Client: The target is an archaeal PIN domain-containing protein.

Target sequence: MNTYVIDAYAWVEYFNGSPLGELVQEIVEDSTNIIYTNIVTVAELASSYSRNRLSFEGECKILKTLSRFHYIDENFAFEAGILHAKLRKDRKHIGLADTFVLLTARKHKAKVVTGDEDFRGLKEVIMIK

Starting binder: MDEEEIEKTFKAMLKRFMPRIKKRMKEKGLDSEEDVREVEKVLEKRLRRKFKFKREERKEKRK

Folding the sequences together gives this model.
Amino acid sequence: MNTYVIDAYAWVEYFNGSPLGELVQEIVEDSTNIIYTNIVTVAELASSYSRNRLSFEGECKILKTLSRFHYIDENFAFEAGILHAKLRKDRKHIGLADTFVLLTARKHKAKVVTGDEDFRGLKEVIMIK
Amino acid sequence: MDEEEIEKTFKAMLKRFMPRIKKRMKEKGLDSEEDVREVEKVLEKRLRRKFKFKREERKEKRK
Repeated sequence: MNTYVIDAYAWVEYFNGSPLGELVQEIVEDSTNIIYTNIVTVAELASSYSRNRLSFEGECKILKTLSRFHYIDENFAFEAGILHAKLRKDRKHIGLADTFVLLTARKHKAKVVTGDEDFRGLKEVIMIK
Repeated sequence: MDEEEIEKTFKAMLKRFMPRIKKRMKEKGLDSEEDVREVEKVLEKRLRRKFKFKREERKEKRK
């Protein structure tokens, strides 16, 4: 049993059925794994689909089906903000959304599954590319 | 395999997978007929996209 956090990049590759999404498929469709999605990732995907004039409703149901949503309360947001400031010292393009994903992984002793280069080199991260 | 056989293969994979997905959906309170249809549509769309990548791979390799 392993625990993972799937970010927006990885979910996009999964839904696209791309070769990069094959590892994501193996992870999220294995019922022995525990899968988290930070609620910010839902917002990112909804925004991306909307900008491309695509419906996100069915895909969101798949996120809900295959993963557990990790919500952002006040304490989590405060902690994530501090972590973000630290990470930016060495990772000038890392965003708050990336940081919410990373903090989620740390709180669950999980690994982040992503292709986003801002994560490369972190010990909690599995790069799909 | 030709394109029709590749598509049949992916459809068979989806048919085998759907019972597991429906079970997980029920656990999450997503067990209406409409919820199942929407999820099935997404998985079918995803399958077609995978098939498209396999077609491009096959054209580049040629038998």

Consultant: All the structures and binding effects here come from computation, not measurement.

Client: Does K28V+R46F sacrifice predicted binding strength? Binder Lys28 hydrogen-bonds to the target's backbone at Lys64 and Ser67, while Arg46 bonds to target Gln25 and the Tyr14 backbone.

Consultant: Yes, a great deal. Both new side chains pack against the target, but neither can form those hydrogen bonds, which may explain the loss. The start remains the best design so far, and each design builds on and is compared with the current best.

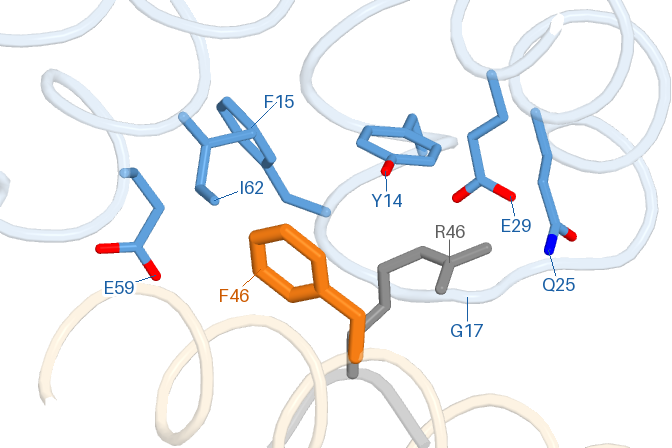
R46F near target Tyr14, Phe15, Glu59 and Ile62, with the old side chain gray, the new orange and target residues blue. Only one of the repeated predictions is pictured each time, with dashes for its possible hydrogen bonds; the text goes by what most predictions agree on, which may be fewer bonds.

Client: Would M25Y+K28E strengthen the modelled grip? Binder Met25 rests on target Thr65, and Lys28 has those backbone bonds.

Consultant: No, it weakens it sharply. Tyr25 finds no lasting contact, and Glu28 only leans on target Lys64. A carboxylate cannot donate hydrogen bonds to backbone carbonyls, though either replacement could be responsible.

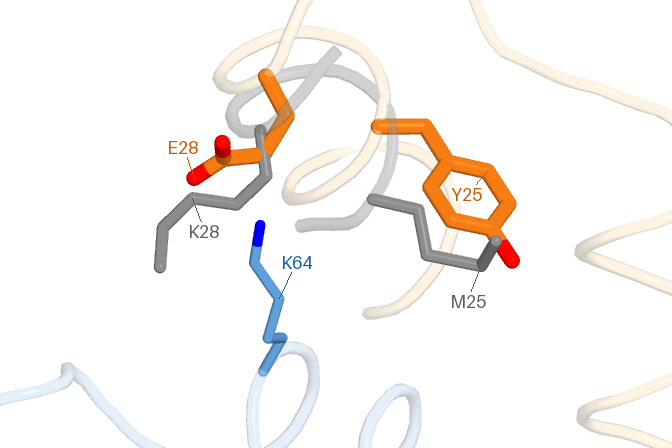
M25Y+K28E near target Lys64, with the old binder overlaid on the new pose.

Client: So if I introduce L30K+F53I, does predicted binding go down? Binder Leu30 lies against target Lys61 and Lys64, and Phe53 covers target Gly17, Ser18 and Pro19.

Consultant: Yes, steeply, and no reliable pose emerges. Placing lysine beside two target lysines could cause repulsion, but that is conjecture.

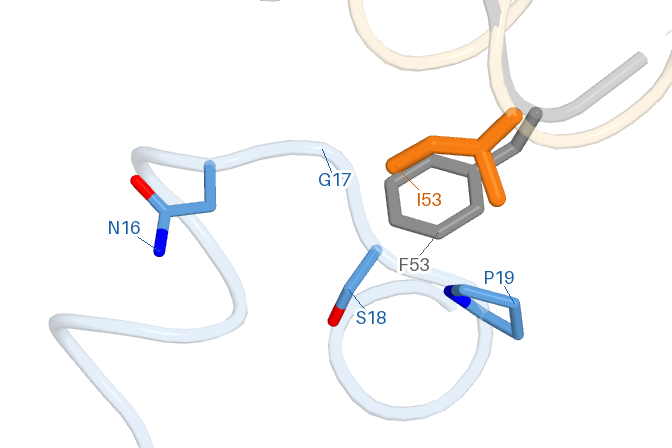
F53I with target Asn16, Gly17, Ser18 and Pro19.

Client: Is R24V+V42L a stronger binder in the model? Binder Arg24 touches target Leu66, and Val42 nestles among target Phe15, Gly58, Glu59 and Ile62.

Consultant: No, it's far weaker. Val24 touches target Thr65 instead, and Leu42 loses target Phe15. Leucine may be too large for that niche, though its effect isn't isolated.

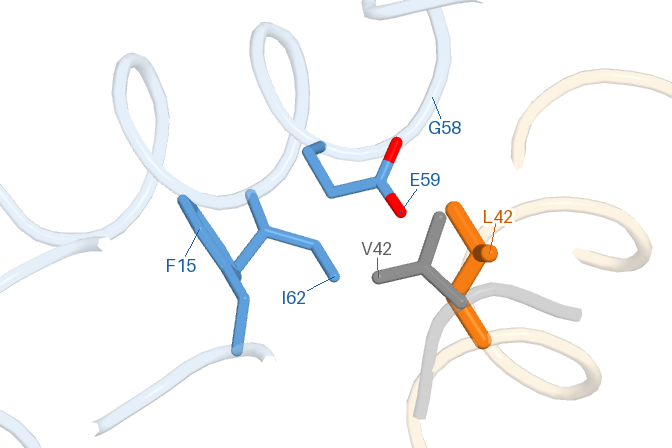
V42L with target Phe15, Gly58, Glu59 and Ile62.

Client: How would R24Q+F53H change predicted engagement, given binder Arg24 on target Leu66 and Phe53 on target Gly17 through Pro19?

Consultant: It leaves engagement about unchanged, so neither is kept. Gln24 only grazes the target. His53 still covers target Ser18 and Pro19 and bonds to the Asn16 backbone, suggesting that another flat ring can serve.

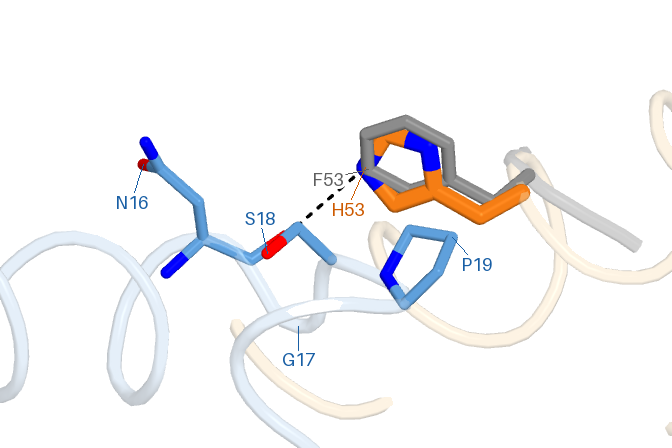
F53H with target Asn16, Gly17, Ser18 and Pro19.

Client: Is F17Y+K54G a predicted gain or loss, in your view? Binder Phe17 sits against target Glu29, and Lys54 has no regular partner.

Consultant: Seemingly a wash, and not carried forward. Tyr17 adds a hydrogen bond to target Glu29, but binder Ile21 slips off target Leu66, perhaps offsetting it. Gly54 makes no lasting contact.

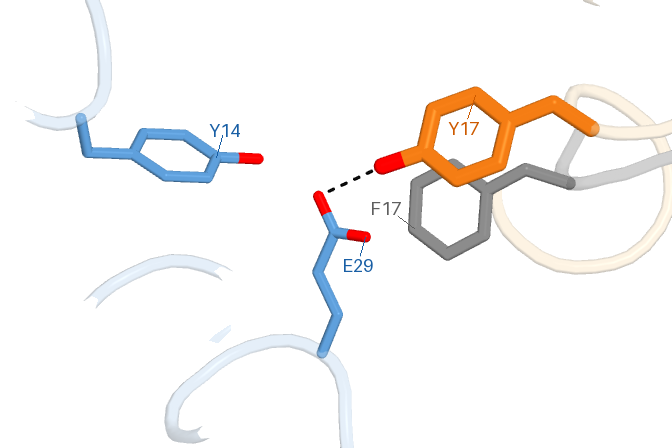
F17Y with target Tyr14 and Glu29.

Client: Does E38Q+R48E sacrifice computed strength? Binder Glu38 forms a salt bridge with target Lys61 but lies near target Glu57. Arg48 has no consistent contact.

Consultant: No, strength improves, making this the best design so far, with both replacements kept. Gln38 hydrogen-bonds to target Glu57 and Lys61, although binder Lys45 loses its salt bridge to target Glu59. The neutral amide probably relieves repulsion while satisfying both neighbours. Glu48 stays clear of the target but could contribute through overall charge.

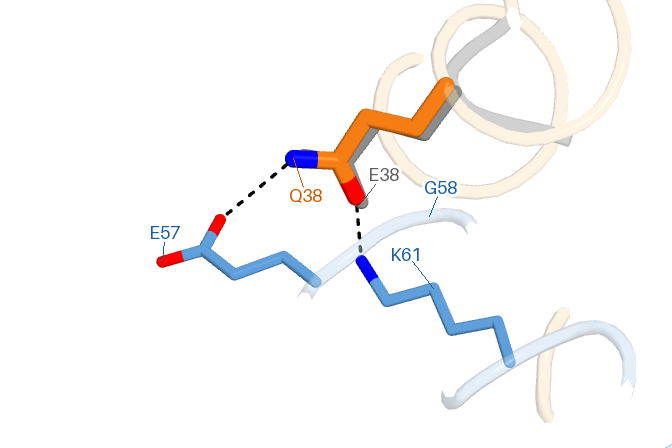
E38Q with target Glu57, Gly58 and Lys61.

Client: Would K28V+R46Q strengthen the predicted grip? Binder Lys28 still bonds to the backbone of target Lys64 and Ser67, and Arg46 to target Tyr14 and Gln25.

Consultant: No, binding stays roughly where it was, and neither is kept. Val28 hardly reaches the target, while Gln46 preserves the Tyr14 backbone bond. Since valine is tolerated here, phenylalanine looks the likelier cause of the K28V+R46F loss, although the backgrounds differ.

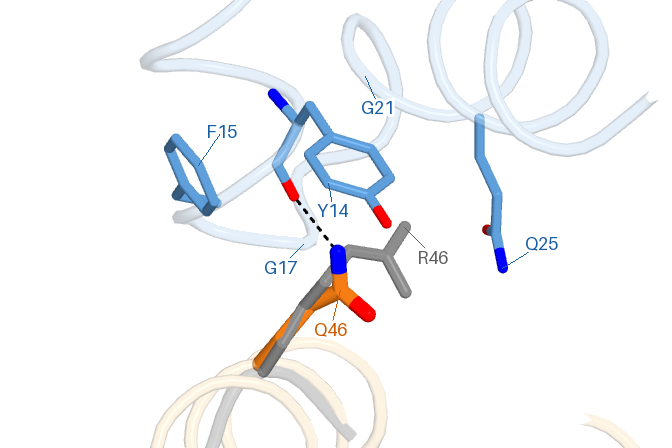
R46Q with target Tyr14, Phe15 and Gln25.

Client: So if I introduce R24M+V42P, does modelled binding go down? Binder Arg24 now just brushes target Ser31, Thr65 and Leu66, and Val42 occupies its niche by target Phe15.

Consultant: Yes, it drops heavily. Met24 settles onto target Thr65 and Leu66, but Pro42 loses target Phe15, as leucine did. Proline may also distort the binder's second helix.

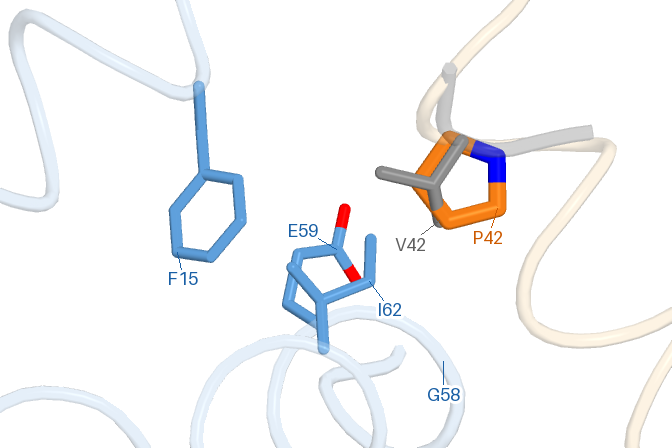
V42P with target Phe15, Gly58, Glu59 and Ile62.

Client: Is K28A+D35S predicted to bind more strongly? Binder Lys28 has its two backbone bonds, and Asp35 forms a salt bridge with target Lys61.

Consultant: No, it's weaker. Ala28 scarcely meets target Lys64, and Ser35 offers target Lys61 a neutral hydrogen bond. Given the tolerance for Val28, I suspect the lost charge pair, though alanine may matter too.

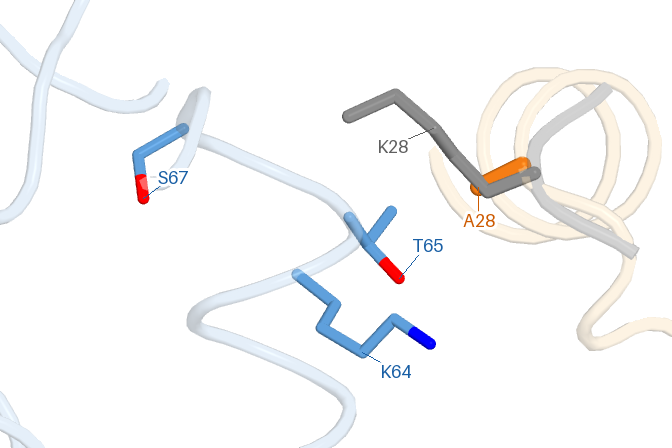
K28A with target Lys64, Thr65 and Ser67.

Client: How would F17I+I21V change computed engagement? Binder Phe17 meets target Glu29, and Ile21 lies across target Thr65 and Leu66.

Consultant: It weakens engagement. Ile17 loses regular contact, Val21 only skims target Thr65, and binder Arg20 releases the target's Glu29 backbone. The smaller side chains probably cannot span the gap.

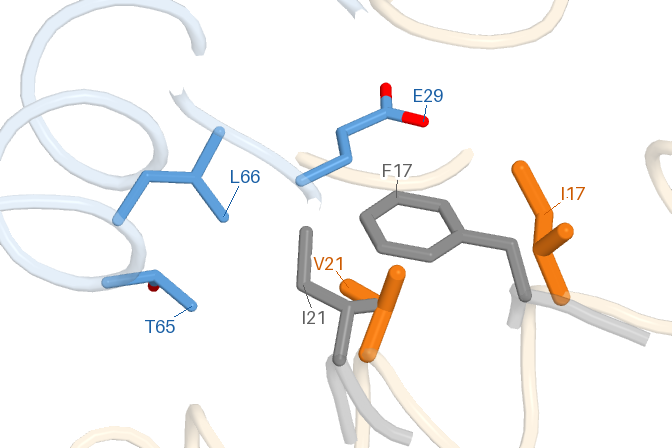
F17I+I21V with target Glu29, Thr65 and Leu66.

Client: Would you call L43N+F53H a predicted gain or loss? Binder Leu43 touches target Ile62, and Phe53 covers target Gly17 through Pro19.

Consultant: Seemingly neither, so it's set aside. Asn43 leaves the interface, and His53 holds target Ser18 and Pro19. Binder Arg46 trades its bond to target Tyr14 for a salt bridge with target Glu29, which may compensate.

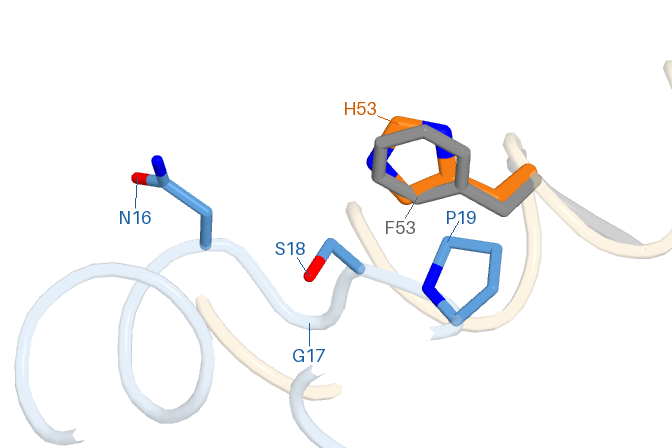
F53H with target Asn16, Gly17, Ser18 and Pro19.

Client: Does R24M+K50R sacrifice predicted strength? Binder Arg24 makes only glancing contacts, while Lys50 touches target Gly17 and bonds to target Gln25.

Consultant: No, strength improves, and both join the best design so far. Met24 packs against target Thr65 and Leu66, and binder Phe17 now reaches Leu66 too. Arg50 keeps target Gly17 but not the Gln25 bond. Better nonpolar packing is a plausible reason, though Arg50 may contribute. This also points to proline as the trouble in R24M+V42P.

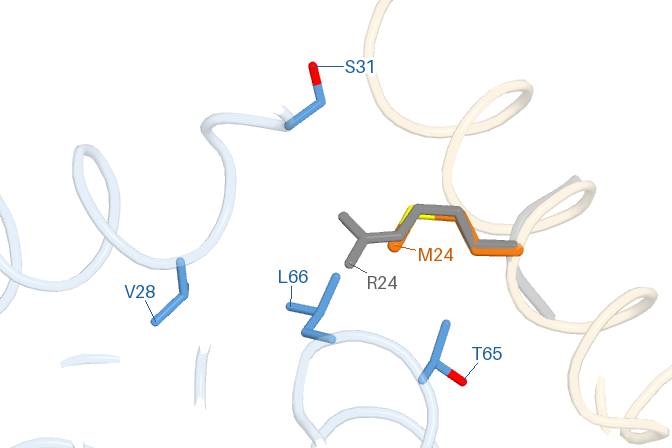
R24M with target Val28, Ser31, Thr65 and Leu66.

Client: Would K45R+R49N strengthen the computed grip? Binder Lys45 currently lacks a partner, and Arg49 bonds to the target's Phe15 backbone and touches Asn16.

Consultant: No, binding stays about level, and neither is kept. Arg45 pairs with target Glu59, and Asn49 bonds to the target's Asn16 backbone. Packing lost at target Thr65 and Phe15 may cancel any benefit.

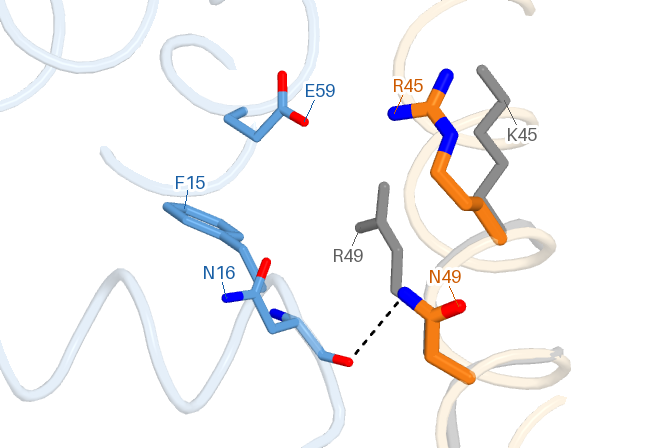
K45R+R49N with target Phe15, Asn16 and Glu59.

Client: So if I introduce I21L+F53Y, does predicted binding go down? Binder Ile21 contacts target Thr65 and Leu66, and Phe53 covers target Gly17 through Pro19.

Consultant: Yes, it drops. Both new residues keep those partners, so their contacts don't explain it. The one clue is that binder Phe17 loses target Leu66.

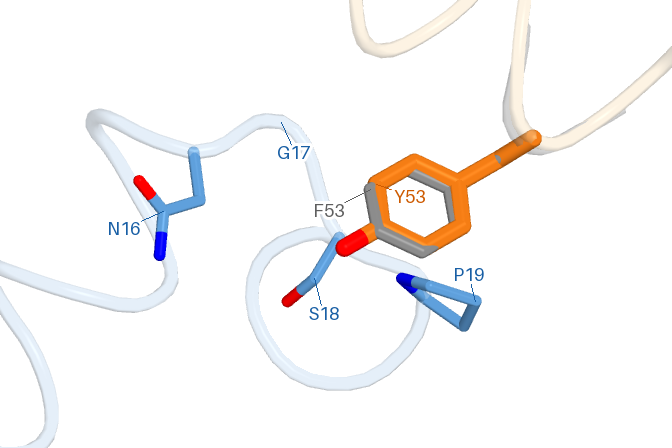
F53Y with target Asn16, Gly17, Ser18 and Pro19.

Client: Is F17Y+R46N a stronger binder by prediction? Binder Phe17 touches target Glu29 and Leu66, and Arg46 engages target Tyr14, Phe15 and Gln25.

Consultant: No, it's much weaker, with no trustworthy pose. Tyr17 and Gln46 were each tolerated earlier, so asparagine may simply be too short, but that remains uncertain.

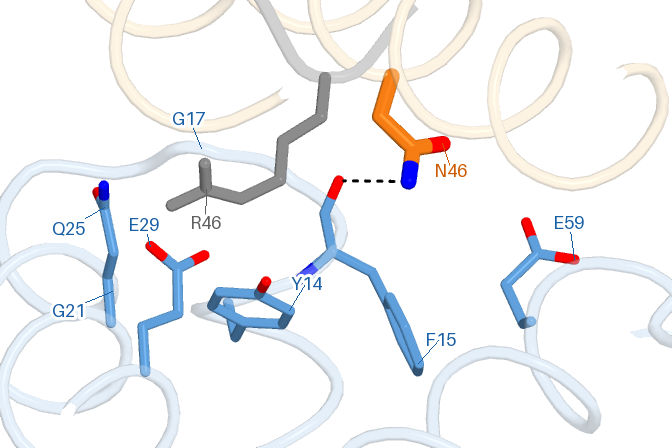
R46N with target Tyr14, Phe15 and Gln25.

Client: How would R20E+K54Q change modelled engagement? Binder Arg20 bonds to the target's Glu29 backbone, and Lys54 now pairs with target Glu22.

Consultant: It leaves engagement much the same, and neither is kept. Glu20 barely reaches target Glu29, and Gln54 has no partner. Those outlying polar contacts are probably dispensable.

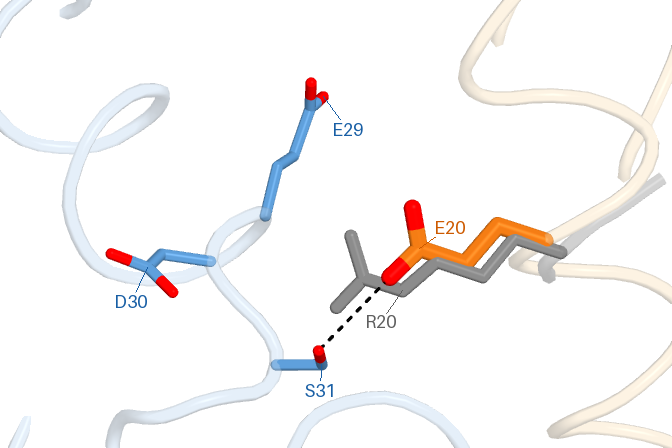
R20E with target Glu29, Asp30 and Ser31.

Client: Is M24N+M25Q a predicted gain or loss? Both binder methionines touch target Thr65, and Met24 also reaches target Leu66.

Consultant: Seemingly a large loss. Both amides still meet Thr65, with Asn24 bonding to its backbone, but position 24 loses Leu66, and binder Gln38 loses its bond to target Glu57. Two polar side chains probably suit this largely nonpolar patch poorly.

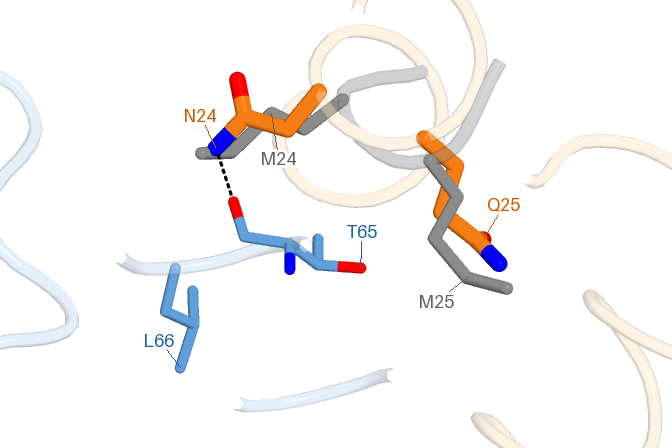
M24N+M25Q with target Thr65 and Leu66.

Client: Which design is best overall?

Consultant: The one carrying R24M+E38Q+R48E+K50R, which is predicted to bind better than the start and has a confidently modelled interface.

Final binder: MDEEEIEKTFKAMLKRFMPRIKKMMKEKGLDSEEDVRQVEKVLEKRLERRFKFKREERKEKRK

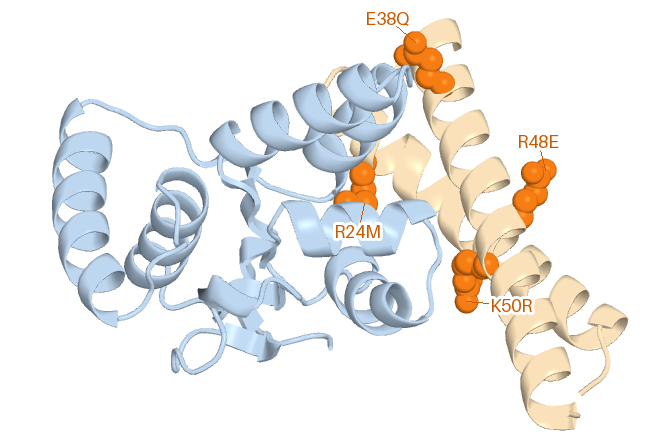
The final complex, with the target pale blue, the binder pale orange and side chains that differ from the start as orange spheres.

Client: What does this target want from a binder?

Consultant: The predictions favor nonpolar coverage of target Thr65 and Leu66 by binder Phe17, Ile21, Met24 and Met25, and a compact Val42 between target Phe15 and Ile62. Near target Lys61 they favor an acidic Asp35, plus a neutral Gln38 that also suits target Glu57. Binder position 46 seems to need a long hydrogen-bond donor, arginine or glutamine, near target Tyr14. Position 53 accepts phenylalanine or histidine over target Ser18 and Pro19.

They disfavor shrinking binder positions 17 and 21 together, amides at both 24 and 25, lysine at 30, leucine or proline at 42, and phenylalanine or asparagine at 46. Every replacement comes paired with another, so these individual preferences remain inferences.